The target is a DUF192 domain-containing protein from Halobacteria, and the sequence used here may be a single domain of it. The site lies around a short helical stretch and its neighbouring strands and loops, where a nanobody (VHH) was modified step by step. All structures and effects on binding came from computation rather than experiment.

Target sequence: MLFVHDRPGTHAYVMRDMAFPLDIVFVASNGTVTRIHHAELPPAGTRDSDLTRYRGTGKYVLEVPYGYTNETGISVGDTVDIDGYDG

Starting nanobody: QVQLVESGGGLVQAGGSLRLSCAASGFSISTALMHWYRQAPGKEREWVAAITSRNDLTHYADSVKGRFTISRDNAKNTVYLQMNSLKPEDTAVYYCNVIEPIRVFGYNSYWGQGTQVTVSA

This is the structural model for those sequences.
Amino acid sequence: MLFVHDRPGTHAYVMRDMAFPLDIVFVASNGTVTRIHHAELPPAGTRDSDLTRYRGTGKYVLEVPYGYTNETGISVGDTVDIDGYDG
Amino acid sequence: QVQLVESGGGLVQAGGSLRLSCAASGFSISTALMHWYRQAPGKEREWVAAITSRNDLTHYADSVKGRFTISRDNAKNTVYLQMNSLKPEDTAVYYCNVIEPIRVFGYNSYWGQGTQVTVSA
């Protein structure tokens, strides 16, 4: 899943109603990876106010399968081609 | 052509063990992220475990931690799920899933046909 924000900025993501864990990847306008979170599932019944906030700065946010960034070797500081995500 | 064939399912009494296999063809598991999922009757498919191709990094759902072990044998192009201390709530069809990266954020996802595990009280 690719999220494109109107402007670069600080954003926060939560694992609301997810069936599986994710890697959450923040990417700047220039394609630089700025933050990676390995987001686990919250305990059942966790209230919205208690959900972990996965924060980062960027224009793009990618949600990929848990472990994907470990598998591919994607790291903070790497430059990535967001156009390739669609393909 | 990518194929995933799960096997090793069956009927077992609670407290027992089974080892599931996921034999892959048409690609090498040595370059793929592998997951196990399961689906009980009338429920959504749920994630069980993952293993990376790099460093064999493993992850588990809380419901199976300490009981299930995911592993791989690259020479046999096969991923395993060792299931110990089985409970009736582990009853489900178990599916192998492959994530094959084709670029930084581009990947293919393939599923097997599943193998039935039934745990009787």

Residues are numbered sequentially along each chain, without an antibody numbering scheme. At the start, the nanobody's CDR1 and CDR2 faced the target's Y66 to E71 stretch, while CDR3 reached past Y68 towards L62, I74, V80 and Y85. Every swap below is in the nanobody, and each variant was compared with the reference, the best design up to that point.

## Step 1: N55D

N55D in CDR2 was predicted to leave binding about the same. Neither asparagine nor aspartate made steady contact with the target, so the new charge had no evident partner. Some contacts shifted elsewhere, to no net advantage, and the starting design remained the reference.

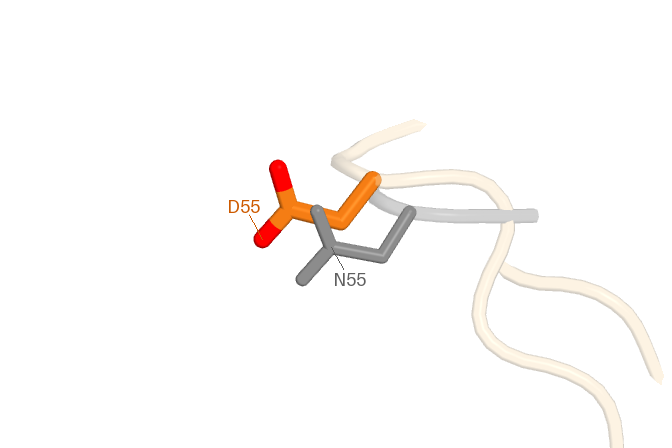
N55D, with the old side chain gray and the new one orange; target residues, blue in these close-ups, are too distant to be drawn here. Throughout, dashed lines are the polar contacts of just the one model drawn; some don't hold up in repeat predictions, and the text doesn't count them.

## Step 2: L57S/F105L/Y107L

The combination L57S/F105L/Y107L was predicted to impair binding and was dropped. In the reference, CDR2's L57 lay against the target's N70, CDR3's F105 sat among V25, L62, I74, V80 and Y85, and its Y107 covered P65 and Y68. The variant could not be placed reliably on the target. Each swap removed nonpolar surface, a plausible cause, but their effects could not be separated.

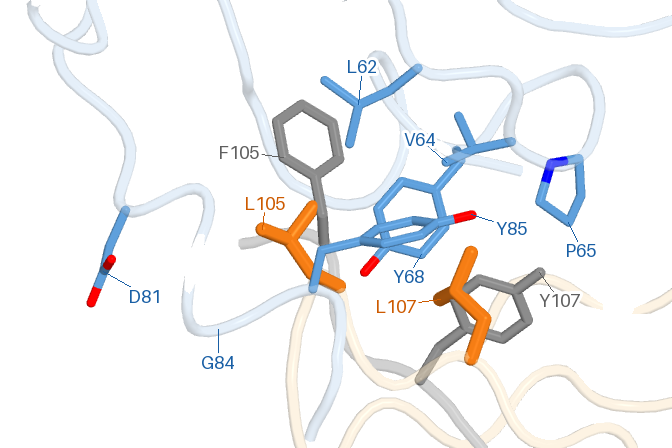
F105L and Y107L, laid onto the earlier design's pose, near target residues L62, P65, Y68 and Y85.

## Step 3: H59V

On its own, H59V in CDR2 was predicted to impair binding. The histidine had rested against the target's Y66, and with valine the modelled complex became uncertain. A short, branched side chain probably could not replace the reach and flat, polar ring of histidine, so H59 stayed.

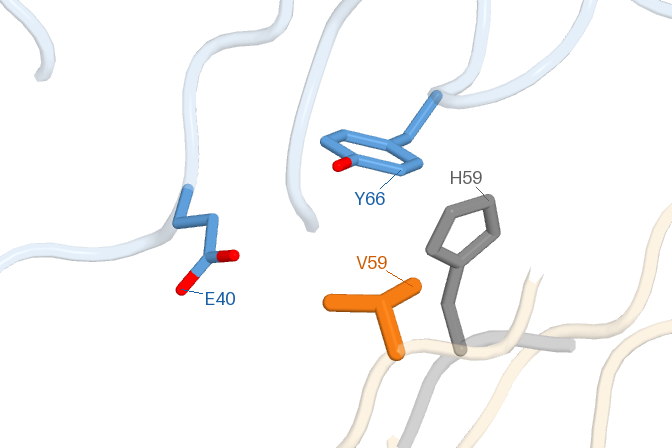
H59V beside target residues E40 and Y66.

## Step 4: T31L/A32L

Placing two leucines in CDR1, T31L/A32L, was predicted to impair binding. T31 had only grazed the target's E71, and A32 had hydrogen-bonded to it through the backbone. No dependable binding arrangement emerged, and those modest side-chain roles did not explain why. Neither swap was kept.

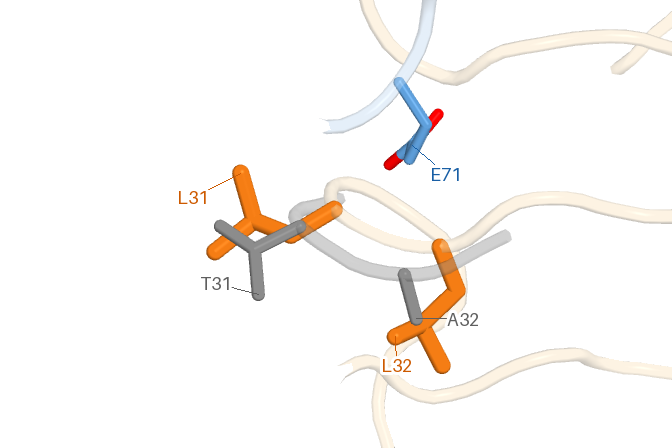
T31L and A32L near the target's E71.

## Step 5: T31Q/T52G/R103Y

With T31Q/T52G/R103Y, one swap in each CDR, predicted binding was impaired. Both threonines had made only light contact, whereas R103 had hydrogen-bonded to the target's Y68 and G84. The variant's position on the target was unclear. Losing the arginine or loosening CDR2 with glycine might have contributed, and the reference was unchanged.

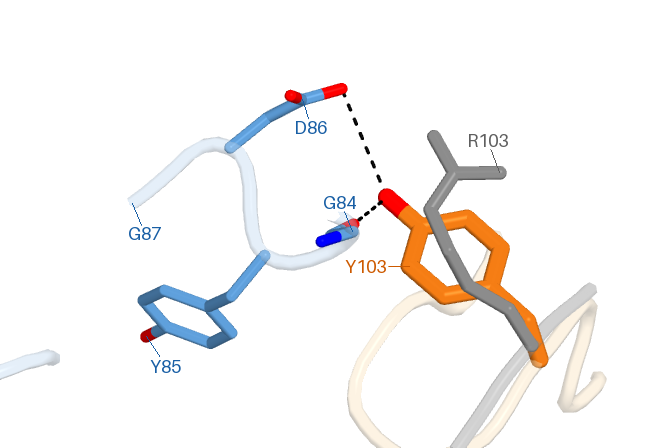
R103Y beside the target's G84, Y85, D86 and G87.

## Step 6: L57F/G106N

The pair L57F/G106N was predicted to improve binding. In CDR2, phenylalanine preserved leucine's contact with the target's N70. In CDR3, N106 kept glycine's backbone hydrogen bond to the target's Y68 and added bonds to the backbone of G84 and D86.

An asparagine amide can both donate and accept hydrogen bonds, which suits an exposed loop backbone. These additions may have outweighed the backbone bonds lost by the nanobody's A32 and R103, though neither swap was tested alone. Both entered the new reference.

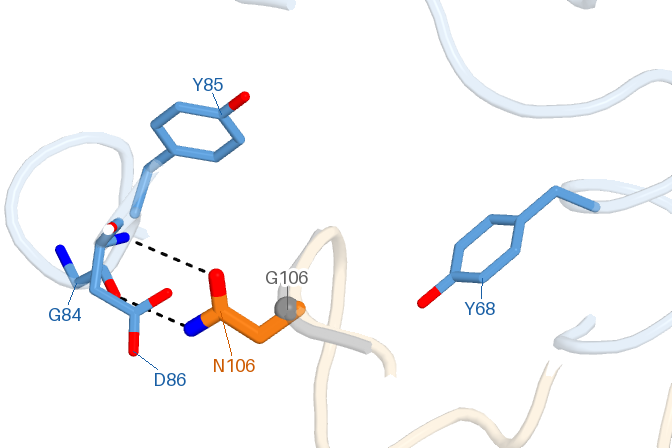
G106N with target residues Y68, G84, Y85 and D86.

## Step 7: F105L/Y107H

Two CDR3 swaps, F105L/Y107H, were predicted to impair binding and were discarded. L105 touched the target's L62, Y68, I74 and V80 but fell short of V25 and Y85, which phenylalanine had reached. H107 retained tyrosine's partners, P65 and Y68, while the nanobody's I99 and V104 lost contacts with Y68. A less completely filled hydrophobic pocket was a reasonable explanation, although the histidine could also have mattered.

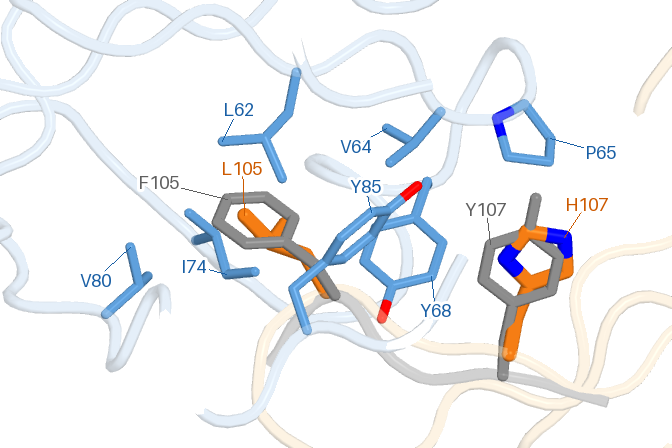
F105L and Y107H among target residues including L62, P65, Y68, I74 and V80.

## Step 8: L33I/R54Y/F105L

L33I/R54Y/F105L was predicted to impair binding severely. CDR1's L33 had leaned on the target's G67 and E71, CDR2's R54 had hydrogen-bonded to the backbone of N70, and F105 had filled the pocket. The variant had no trustworthy placement and was set aside. F105L again accompanied a decline, but so did other swaps at contacting positions.

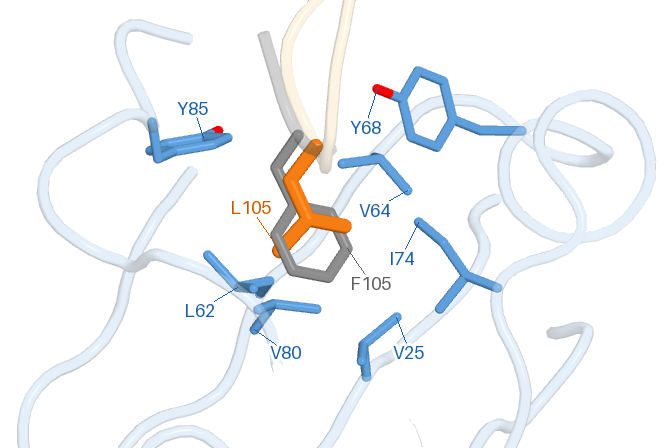
F105L amid the target's V25, L62, V64, Y68, I74, V80 and Y85.

## Step 9: V104M

The single CDR3 swap V104M was predicted to improve binding. Like valine, methionine touched the target's V80 and made a backbone hydrogen bond to Y68. Elsewhere, the nanobody's H35 gained contact with the target's P65, and N106 settled against D86. The longer, more flexible side chain may have let the loop seat better, since its own partners were unchanged. M104 was carried forward.

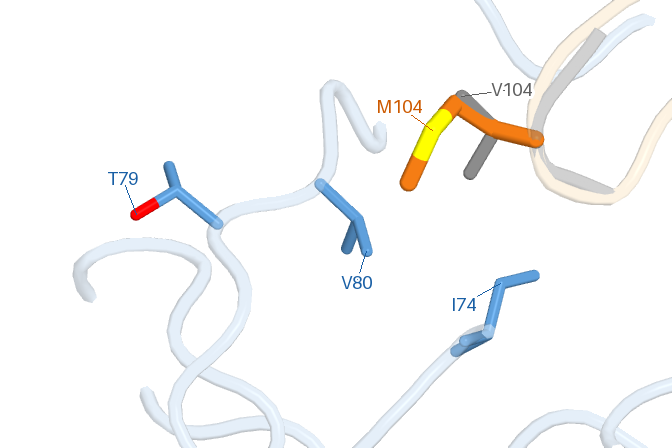
V104M near target residues I74, T79 and V80.

## Step 10: T31R/M34V/N55E

Together, T31R/M34V/N55E were predicted to improve binding. In CDR1, R31 merely brushed the target's E71, as threonine had, and neither position 34 nor CDR2's position 55 held a steady contact before or after.

The gains appeared at framework residue W47, which formed a backbone-to-backbone hydrogen bond with the target's A19 and met Y66. That suggested an indirect adjustment of the fit, attributable to no single swap. All three joined the reference.

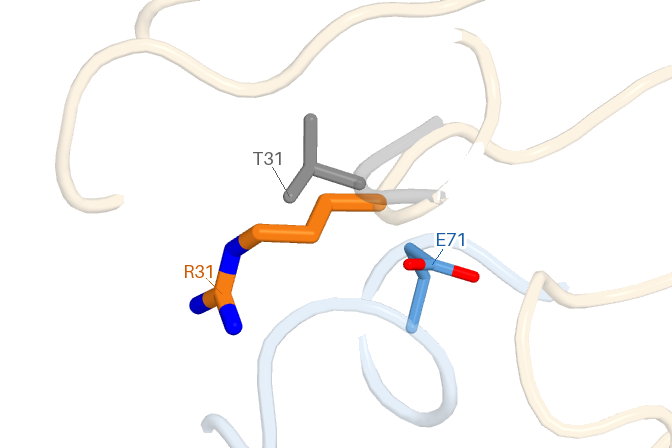
T31R near the target's E71.

## Step 11: P101K

Predicted binding was impaired by P101K in CDR3. Proline had nestled against the target's Y68 and T72, but lysine kept only T72, and N106 lost its backbone bond to Y68. New polar contacts, including a salt bridge from the nanobody's R103 to the target's D86, did not compensate. Proline probably both covered the tyrosine and braced the loop, and it was retained.

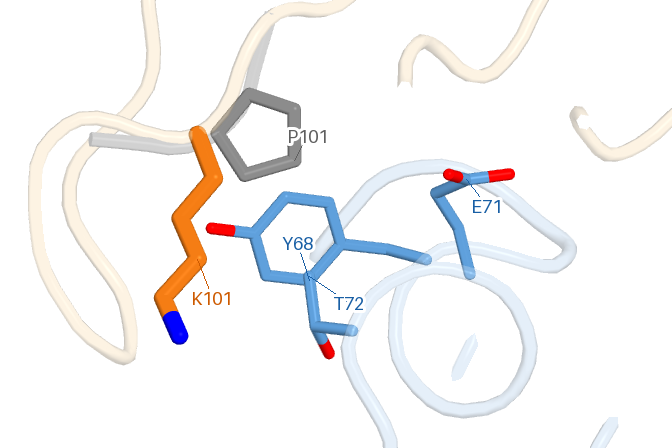
P101K with target residues Y68, E71 and T72.

## Step 12: Y107V

Y107V, also in CDR3, was predicted to impair binding. Valine still touched the target's Y68 but no longer reached P65, and the neighbouring N106 lost its backbone bond to Y68. Aromatic rings stack well on proline, and tyrosine's broad face apparently spanned both target residues as valine could not. Y107 remained.

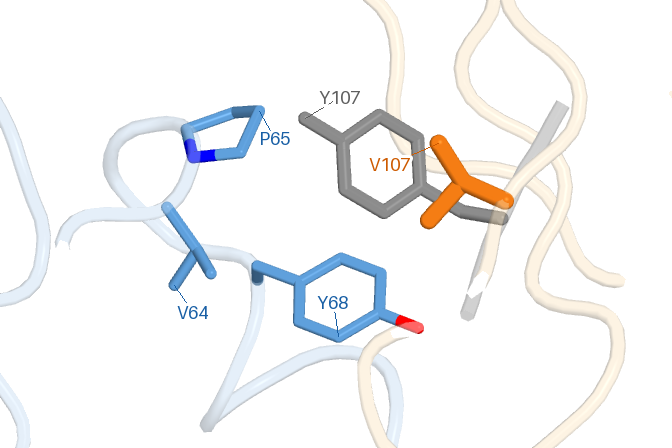
Y107V beside the target's V64, P65 and Y68.

## Step 13: A32K

A32K in CDR1 made no appreciable difference to predicted binding. Alanine by then only skimmed the target's E71. K32 hydrogen-bonded to it through the backbone, but no salt bridge appeared, so placing opposite charges near each other was evidently not enough. The reference kept A32.

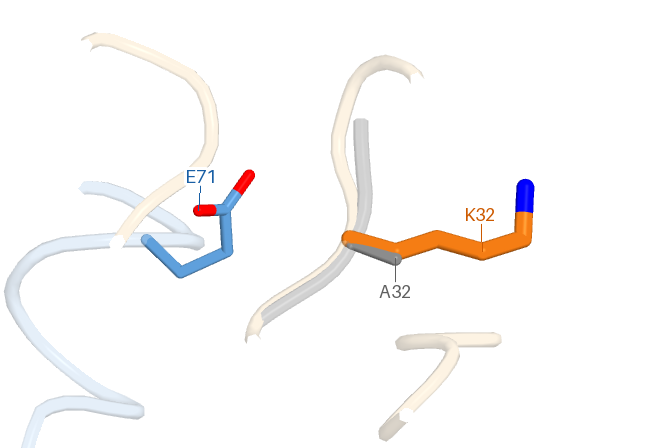
A32K next to the target's E71.

## Step 14: F57P/F105N

Replacing two phenylalanines, F57P/F105N, was predicted to impair binding greatly. F57 had come to lie across the target's H38, Y66, G67 and N70, of which proline kept only N70. N105 retained just L62 from the pocket, and the nanobody's W47 lost its hold on A19 and Y66. A small polar amide is a poor match for nonpolar surroundings, and proline may also have distorted CDR2. The pair was rejected.

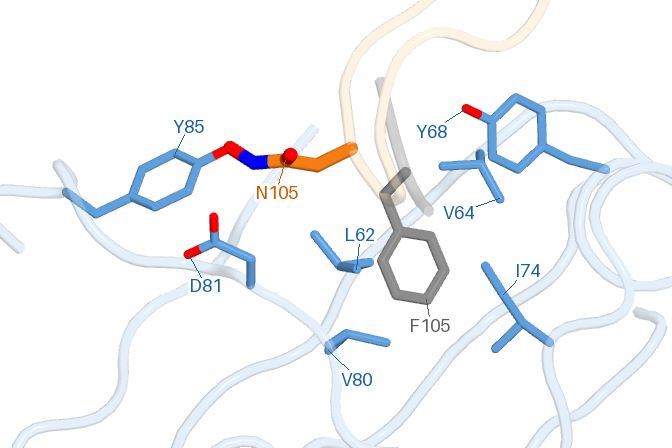
F105N among target residues including L62, V64, I74, V80 and Y85.

## Step 15: A32R/F105Y

For A32R/F105Y, the prediction was sharply impaired binding. R32, like alanine, scarcely met the target's E71. Y105 kept L62, V80 and Y85 and picked up I82, but lost V25, V64, Y68 and I74. N106's bonds to the target's G84 and D86 also disappeared, although R103 gained a salt bridge with D81.

Tyrosine's hydroxyl may have been hard to bury, shifting the ring and its loop, though a contribution from A32R could not be excluded. Neither swap was adopted.

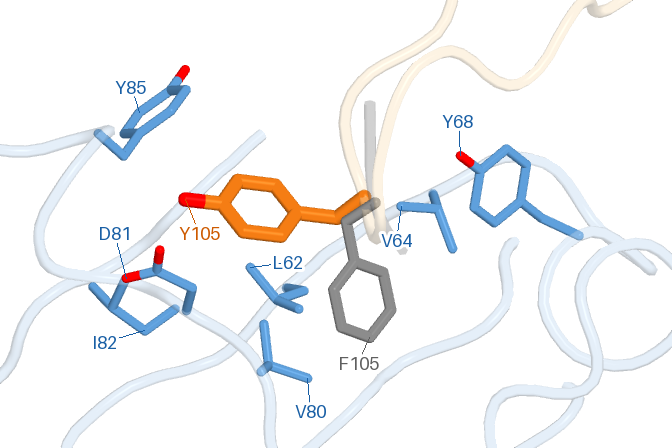
F105Y with target residues including L62, V80, I82 and Y85.

## Step 16: L33T/F105R/Y107L

The triple swap L33T/F105R/Y107L was predicted to impair binding heavily and was not kept. L33 had contacted the target's G67, Y68 and E71, F105 the pocket, and Y107 both P65 and Y68. The modelled complex was too uncertain to show new contacts. Burying arginine's charge would likely be costly, and the other swaps reduced the nonpolar cover around Y68.

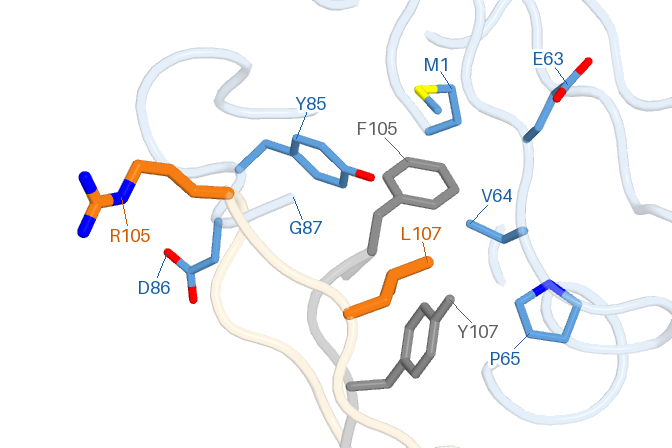
F105R and Y107L, laid onto the earlier design's pose, near target residues including V64, P65, Y85 and D86.

## Step 17: L33V/N106H

L33V/N106H was predicted to impair binding by a wide margin. The shorter V33 kept the target's E71 but lost G67 and Y68. H106 preserved the backbone bond to Y68 and touched Y85, yet gave up asparagine's bonds to G84 and D86. The nanobody's W47 also let go of A19 and Y66. Either swap could have unsettled the fit, and the reference stood.

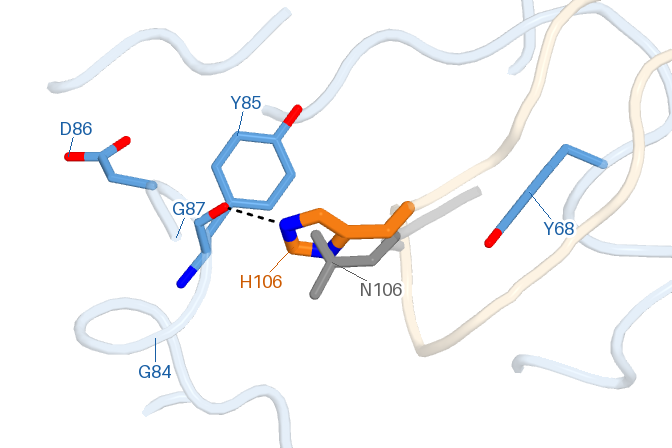
N106H beside the target's Y68, G84, Y85, D86 and G87.

## The resulting design

The best design was the reference from step 10, carrying T31R/M34V/N55E/L57F/V104M/G106N. It was predicted to bind far better than the starting nanobody, and its interface was modelled with confidence.

Final nanobody: QVQLVESGGGLVQAGGSLRLSCAASGFSISRALVHWYRQAPGKEREWVAAITSREDFTHYADSVKGRFTISRDNAKNTVYLQMNSLKPEDTAVYYCNVIEPIRMFNYNSYWGQGTQVTVSA

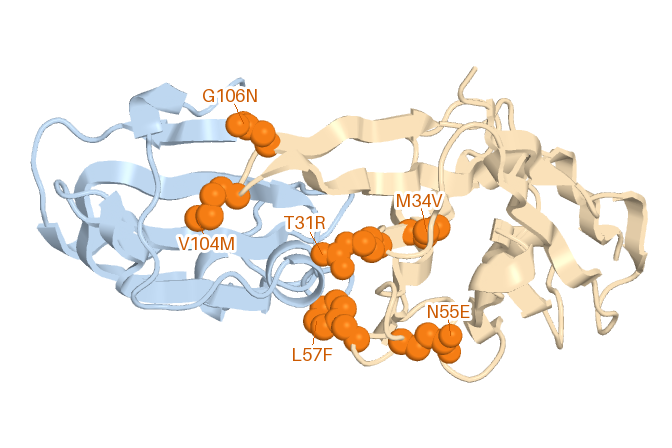
The whole final complex, with the target pale blue, the nanobody pale orange and side chains that differ from the start as orange spheres.

## What this target wants

The predictions favored a CDR3 that filled the pocket of target residues V25, L62, V64, I74, V80 and Y85 while wrapping around Y68. That meant phenylalanine at nanobody position 105, proline at 101, flexible methionine at 104 and tyrosine at 107, with asparagine at 106 to bond to the target's G84 and D86 backbone. Every variant replacing F105 fared worse, though each carried other swaps too.

Along the target's Y66 to E71 stretch, the favored nanobody offered leucine at 33, an aromatic ring at 57 and histidine at 59, with S53 hydrogen-bonding to the target's E71. Framework W47 extended the interface to the target's A19, F20 and P21. Nanobody positions 31, 32 and 55 could tolerate charge, with no demonstrated benefit of its own.

The predictions argued against small branched residues at nanobody positions 59 and 107 and lysine at 101. Less directly, they discouraged shortening L33, replacing N106, or putting anything smaller, polar or charged at 105. New salt bridges did not make up for lost nonpolar contact and backbone hydrogen bonds.